Client: A glutamate on one of the target's strands is hydrogen-bonded to my nanobody through both its backbone and its side chain. The target is a CheW-like domain-containing protein from Paenibacillus.

Its sequence is: MASADHYIELGIADESYGIKLGSIHEIIRMQEITFVPNHSKPYLKGVMNLRGSIVPIVSLRCRFGMNEITPNPATRIIVVNSDGLLVGLIVDNVQQVIALDDVQAPPERLGHLDGRFIAAIGQKNGKLIGILHMEYILEAG

The starting nanobody, numbered sequentially along the chain, is: EVQLVESGGGLVQAGESLRLSCAASGSTFGINLMGWYRQPPGKQREGVAAIFGSGFTIYAESVKGRFAISKANAKNTVYLQMNSLRPEDTAVYYCKVNQGKTEYWGQGTQVTVSS

Structure prediction before any mutation:
Amino acid sequence: MASADHYIELGIADESYGIKLGSIHEIIRMQEITFVPNHSKPYLKGVMNLRGSIVPIVSLRCRFGMNEITPNPATRIIVVNSDGLLVGLIVDNVQQVIALDDVQAPPERLGHLDGRFIAAIGQKNGKLIGILHMEYILEAG
Amino acid sequence: EVQLVESGGGLVQAGESLRLSCAASGSTFGINLMGWYRQPPGKQREGVAAIFGSGFTIYAESVKGRFAISKANAKNTVYLQMNSLRPEDTAVYYCKVNQGKTEYWGQGTQVTVSS
Repeated sequence: MASADHYIELGIADESYGIKLGSIHEIIRMQEITFVPNHSKPYLKGVMNLRGSIVPIVSLRCRFGMNEITPNPATRIIVVNSDGLLVGLIVDNVQQVIALDDVQAPPERLGHLDGRFIAAIGQKNGKLIGILHMEYILEAG
Repeated sequence: EVQLVESGGGLVQAGESLRLSCAASGSTFGINLMGWYRQPPGKQREGVAAIFGSGFTIYAESVKGRFAISKANAKNTVYLQMNSLRPEDTAVYYCKVNQGKTEYWGQGTQVTVSS
């Protein structure tokens, strides 16, 4: 293998996270979502139409137990492909493409965030980046 | 199967511009991500820029404001406009595309920036 994995660096509530670049299908601006109430999964905000495909939309702030914010010009939807299923993730911003050279197992506790949402911790220039555990984040319950 | 051919590399002086091209051919339907990587002498390959099917572009911090990625959908071609080149931009530049979970890499084109 000639190169390290690359990630998209994204922001949620003043923290930086990473999603493996190869799992990302699209990154788009925030747009109107068809609201579909889901009382058991409040983080599932609804659906949108992405070029003919119906894509469910997840608020990562809500999934992480954080207060939601009003979307602004930096707000993005990252559409990930998880085992052939497209899901859109609302994030506060998207920053840059990065390589993470020192990838280690996550601690069981990462501040107030449930460590199960983090698959690994990477580092770039002294900055810690939590690599998101897509399967667990998208899991029902 | 996808085949990638890069072109446009060469020797230039610091401050000059260069434009790389990468043409994709073969079974190109379903390509959702095209990008450029570079391998500086003695260093690991690093990502430079990527463009998604939506047209969304993203860059490494070291090239923001100087490099611009674009694509010509009708030609299945991605470009990298490199302005204000610096000696540290010296590297072999590789084109990469993603088609679903499959990655395809070009053979690379040398860019050398002298001071």

What surrounds that glutamate?

Consultant: It is the target's Glu26, and its partner is Ser54 in the nanobody's CDR2, which also bonds to the backbone of target Ile27. Nearby, the nanobody's Phe52 rests on target residues Ile24 through Ile27, its Phe56 on Ile27, Arg76 and Val94, and its Ile58 on Ile8, Gln95 and Gln96. All structures and binding changes here come from computation, with nothing measured. Each variant is compared with the template, the best design so far.

Client: What happens with alanine in place of Phe52, glutamine in place of Ser54 and proline in place of Ile58?

Consultant: Predicted affinity decreases sharply, and no reliable binding arrangement emerges. The mutations remove an aromatic ring, replace the hydroxyl facing target Glu26 and constrain the backbone. Any of these could be responsible.

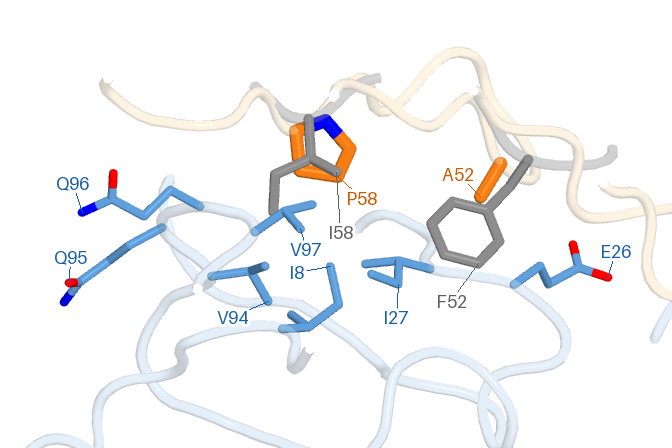
Proline in place of Ile58 and alanine in place of Phe52 near target Ile8, Glu26 and Ile27, with old side chains gray, new ones orange and target residues blue. Dashes in these pictures mark polar contacts in a single prediction; some don't hold up in repeat predictions, and the text doesn't count them.

Client: And tyrosine in place of Phe52, lysine in place of Phe56 and leucine in place of Ile58?

Consultant: There is a large decrease in predicted affinity, with no dependable model of the complex. Lysine would bring a positive charge toward target Arg76, but the other mutations also alter packing residues, so the cause stays open.

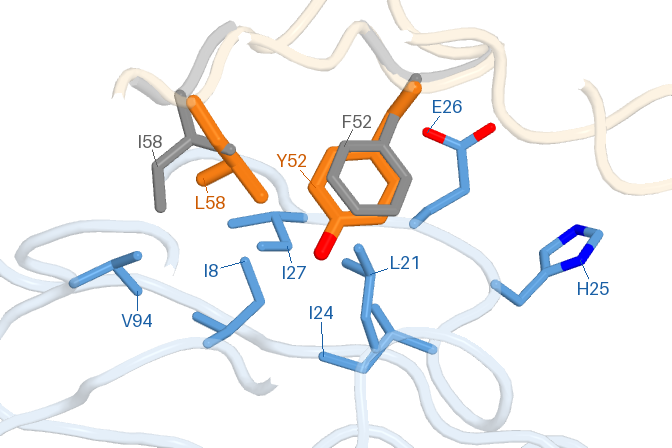
Tyrosine in place of Phe52 and leucine in place of Ile58, overlaid on the earlier design's pose near target Ile8, Ile24 and Ile27.

Client: What about serine in place of Phe29, isoleucine in place of Thr57 and arginine in place of Gln99?

Consultant: Predicted affinity decreases, and the nanobody's placement becomes uncertain. These positions lie in CDR1, CDR2 and CDR3, respectively. None touches the target consistently in the template, so contacts don't explain the loss.

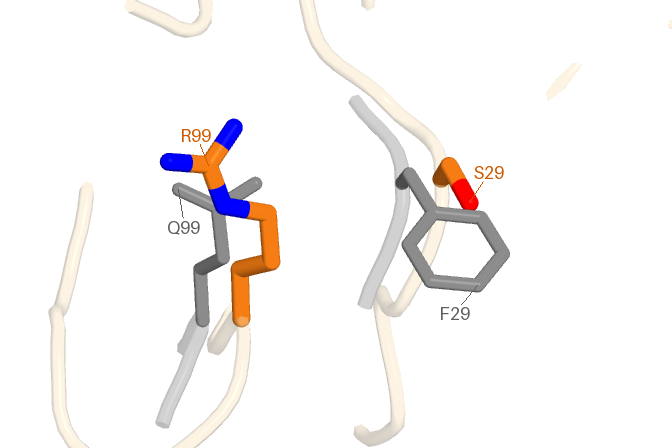
Serine in place of Phe29 and arginine in place of Gln99, with no target residue close enough to draw.

Client: Suppose I put tyrosine in place of Gly53, leucine in place of Phe56 and leucine in place of Ile58?

Consultant: That brings a steep decrease in predicted affinity and no trustworthy complex. The glycine only grazes target Glu26, whereas the leucines reshape the packing against target Ile27, Val94 and Ile8. Their effects can't be separated here.

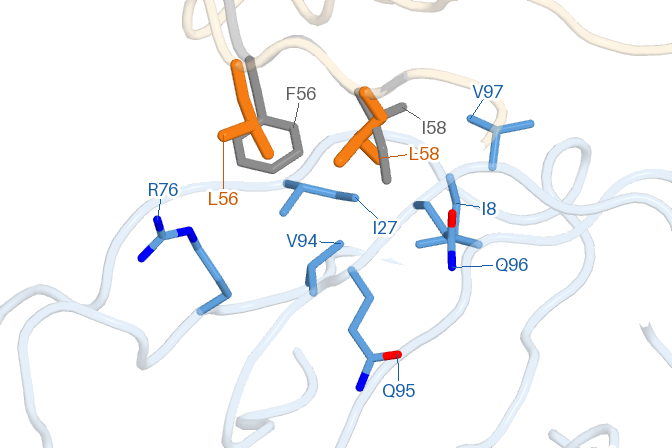
Leucine in place of both Ile58 and Phe56, near target Ile8, Ile27, Arg76 and Val94.

Client: How does histidine in place of Ser54 fare?

Consultant: Predicted affinity decreases greatly, and the binding arrangement is unresolved. Serine's small hydroxyl reaches both the side chain of target Glu26 and the backbone of Ile27. Histidine can form hydrogen bonds too, but its ring probably cannot fit the same close geometry.

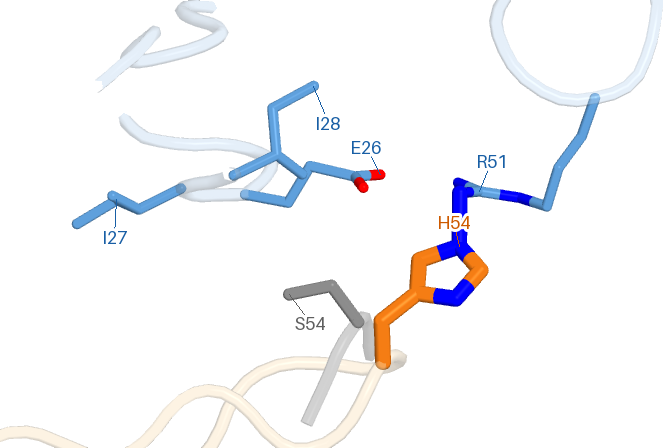
Histidine in place of Ser54, near target Glu26, Ile27 and Arg51.

Client: And tryptophan in place of Phe52?

Consultant: Predicted affinity is essentially unchanged. The larger ring keeps target Ile24, Glu26 and Ile27, leaves His25, reaches Ile8 and Leu21, and hydrogen-bonds to the Ile24 backbone. Elsewhere, nanobody Ser54 packs against Glu26, while framework Arg45 loses target Ser3. There seems to be room for either ring, and the template keeps phenylalanine.

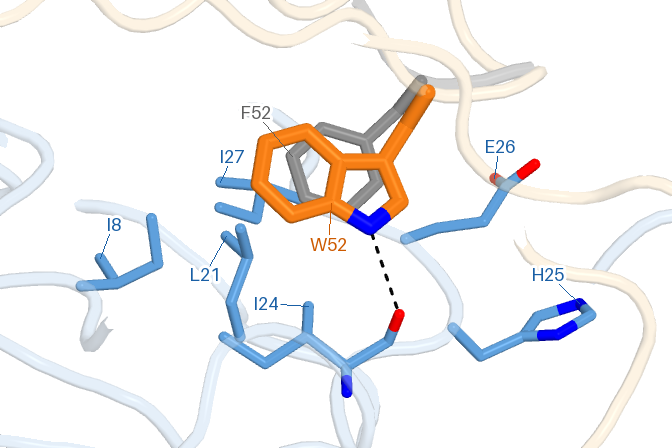
Tryptophan in place of Phe52, beside target Ile8, Leu21 and Ile24 through Ile27.

Client: What does leucine in place of Phe56 do by itself?

Consultant: It produces a large decrease in predicted affinity, leaving no credible complex. Leucine is hydrophobic, but it may lack the reach and flat face with which phenylalanine covers target Ile27, Arg76 and Val94. This mutation could account for the loss in the earlier variant containing it.

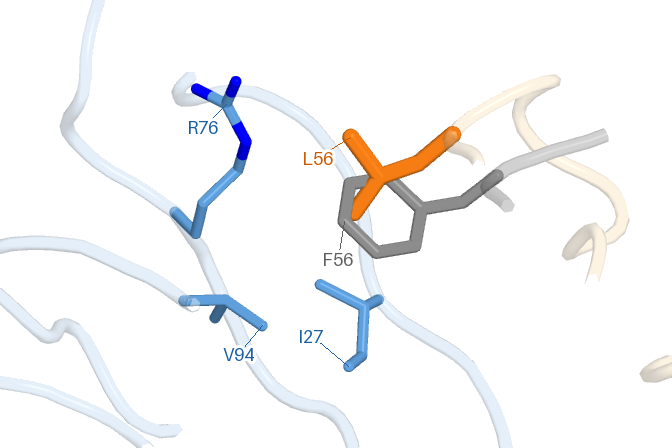
Leucine in place of Phe56, near target Ile27, Arg76 and Val94.

Client: What about valine in place of Phe56, tryptophan in place of Tyr59 and leucine in place of Lys101?

Consultant: Predicted affinity decreases heavily, and the docking is unreliable. In the template, Tyr59 pairs with target Val97 through the backbone, and Lys101 in CDR3 just brushes target Asp83. Given the leucine result, the still shorter valine is a plausible cause, though it isn't isolated.

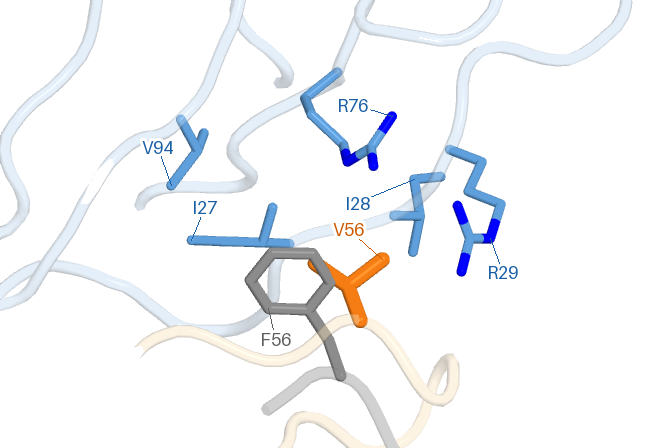
Valine in place of Phe56, near target Ile27, Arg29, Arg76 and Val94.

Client: And phenylalanine in place of Ile58?

Consultant: The decrease in predicted affinity is large, with no convincing placement on the target. Isoleucine sits against target Ile8, Gln95 and Gln96, right beside the backbone pairing with Val97. A rigid ring may be too bulky for that space.

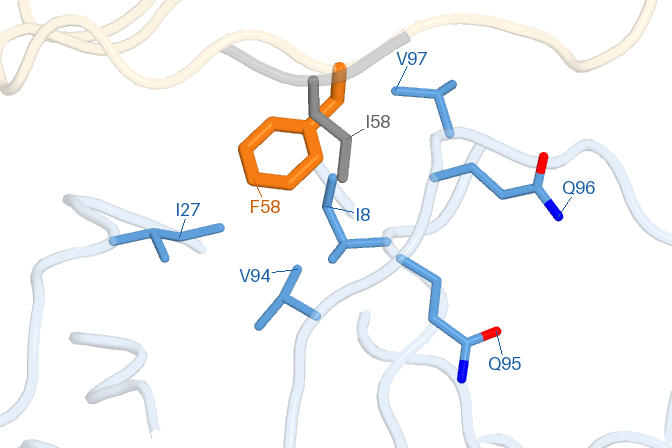
Phenylalanine in place of Ile58, near target Ile8 and Val94 through Val97.

Client: What happens with phenylalanine in place of Gly53?

Consultant: Predicted affinity increases, and this variant becomes the template. Where glycine hardly met target Glu26, the ring lies against target Arg51, although nanobody Arg45 loses touch with Ser3. Aromatic rings often pack well on arginine, and this added surface probably explains the gain.

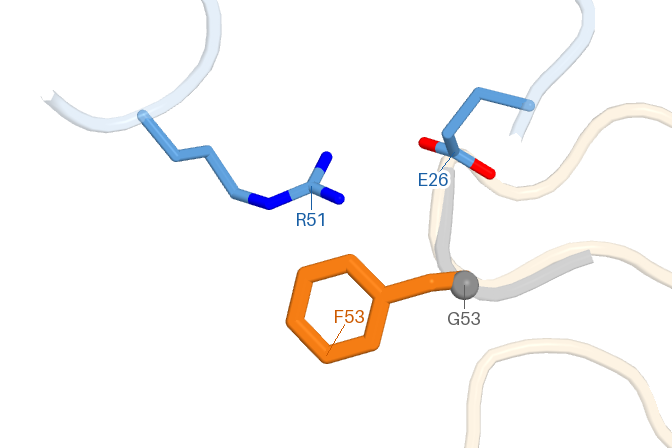
Phenylalanine in place of Gly53, near target Glu26 and Arg51.

Client: On that template, what about glutamate in place of Phe56?

Consultant: Predicted affinity decreases, so the template stands. Glutamate forms salt bridges with target Arg29 and Arg76, keeps Ile27 and touches Ile28. However, it gives up Val94, and nanobody Phe52 loses target His25. In this setting, the charge pairs apparently don't repay the lost packing and the cost of taking a charge out of water.

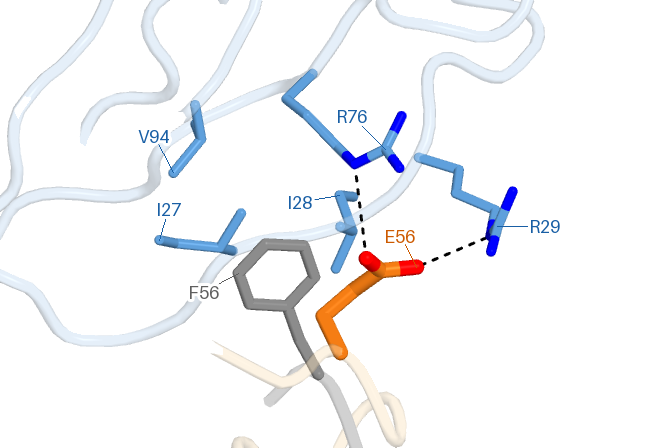
Glutamate in place of Phe56, near target Ile27, Arg29, Arg76 and Val94.

Client: Suppose I combine tryptophan in place of Phe52, glutamate in place of Phe53 and glutamate in place of Phe56?

Consultant: Together they give an increase in predicted affinity, and all are carried into the template. Nanobody Trp52 trades target His25 for Ile8 and Leu21. Glu53 keeps the packing on target Arg51 and adds a salt bridge, while Glu56 bridges to Arg29 and Arg76. Nanobody Ile58 also picks up target Val97.

Neither the tryptophan nor Glu56 helped alone, and Glu53 has no variant of its own, so the credit belongs to the combination. Perhaps the broader ring steadies the loop while the acids engage the arginines.

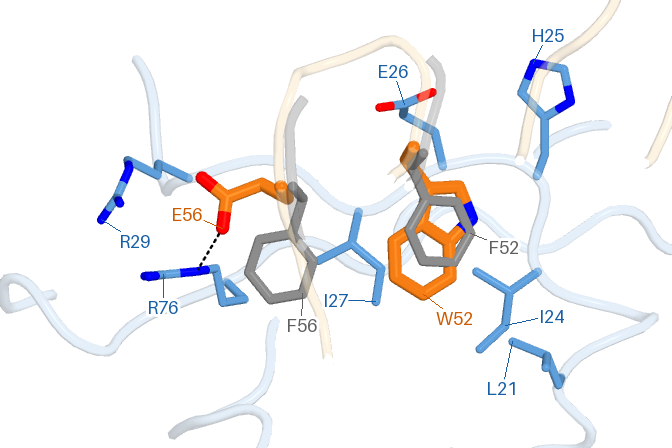
Tryptophan in place of Phe52 and glutamate in place of Phe56, near target Leu21, Ile27, Arg29 and Arg76.

Client: How does serine in place of Ile58 compare?

Consultant: Predicted affinity decreases sharply. The template's isoleucine packs against target Ile8, Gln96 and Val97, but serine only skims Ile8, Val94 and Val97. A small polar group probably leaves this hydrophobic spot underfilled, and a new contact between nanobody Lys101 and target Asn81 doesn't make up for it.

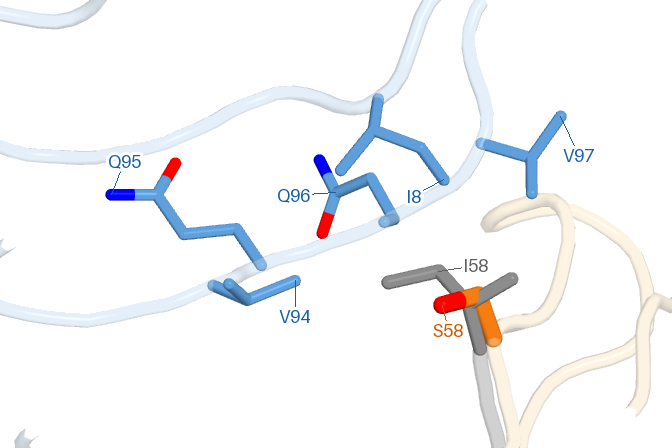
Serine in place of Ile58, near target Ile8, Val94 and Val97.

Client: And valine in place of Ile58?

Consultant: With valine, predicted affinity increases, making this the template. It holds on to target Ile8 and Val97 and lets go of Gln96, so added contacts don't explain the gain. Valine keeps isoleucine's strand-friendly branching and nonpolar character, and being one carbon smaller may let it sit more comfortably.

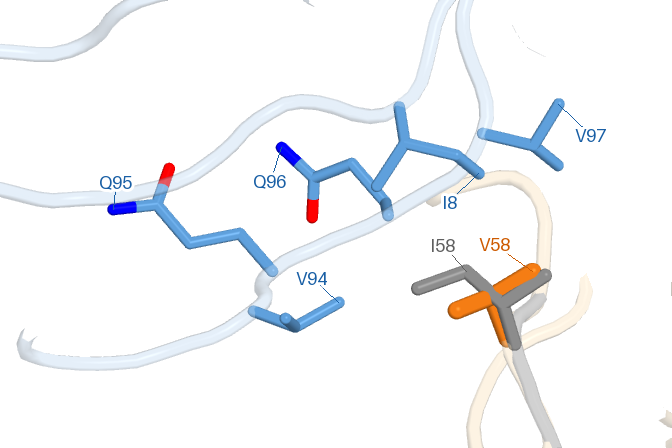
Valine in place of Ile58, near target Ile8, Gln96 and Val97.

Client: What about tyrosine in place of Glu56?

Consultant: A large decrease in predicted affinity follows. Tyrosine touches target Ile27, Arg76 and Val94, as the original phenylalanine did, but forfeits the salt bridges to Arg29 and Arg76. Those appear valuable in this template, though the extra hydroxyl might also fit poorly. Glutamate stays.

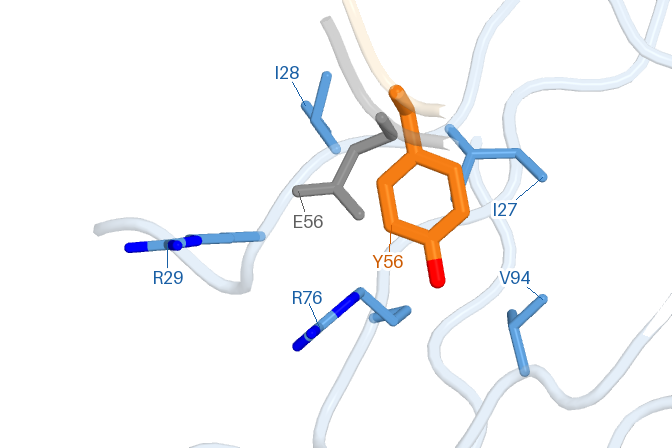
Tyrosine in place of Glu56, near target Ile27, Arg29, Arg76 and Val94.

Client: And asparagine in place of Tyr59?

Consultant: Predicted affinity holds about level, and the template keeps tyrosine. Both residues make the same backbone-to-backbone hydrogen bond with target Val97, which probably explains why the side chain matters little here.

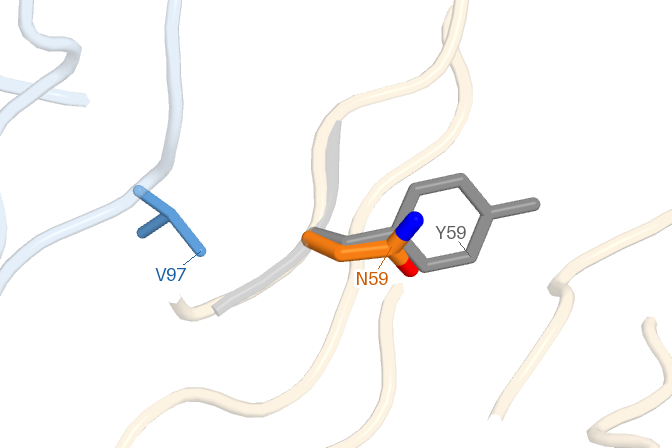
Asparagine in place of Tyr59, beside target Val97.

Client: Which design comes out best overall?

Consultant: The one with tryptophan in place of Phe52, glutamate in place of Gly53, glutamate in place of Phe56 and valine in place of Ile58. Its predicted affinity is far above the starting design's, and its interface is modelled with confidence.

Its sequence is: EVQLVESGGGLVQAGESLRLSCAASGSTFGINLMGWYRQPPGKQREGVAAIWESGETVYAESVKGRFAISKANAKNTVYLQMNSLRPEDTAVYYCKVNQGKTEYWGQGTQVTVSS

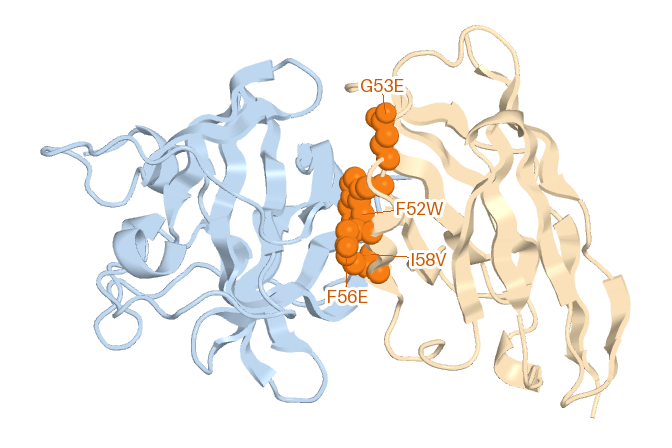
The whole final complex, with the target pale blue, the nanobody pale orange and side chains that differ from the start as orange spheres.

Client: So what does this target want from a binder?

Consultant: The predictions favor a CDR2 that combines close packing with acids facing the target's arginines. At nanobody position 52, they favor an aromatic ring against target Ile24 and Ile27, with tryptophan also reaching Ile8 and Leu21. Position 54 suits a small serine bonded to target Glu26 and Ile27, and position 58 a compact, branched hydrophobe, preferably valine, against Ile8 and Val97.

Position 53 benefits from reaching target Arg51, with phenylalanine or, in the best combination, glutamate, despite the like charge of nearby Glu26. Position 56 depends on its neighbors: phenylalanine beats glutamate alongside Phe52 and Phe53, while glutamate, bridging target Arg29 and Arg76, beats tyrosine alongside Trp52 and Glu53.

Position 59 seems to contribute mainly its backbone. Around this core, the nanobody's Asn32 and Leu33 meet target His25 and Leu21, its Tyr37 and Gly47 meet His6, and its Lys64 bonds to Gln95 and Gln96. The predictions argue against histidine at 54, leucine or tyrosine at 56, and either a bulky ring or a small polar side chain at 58.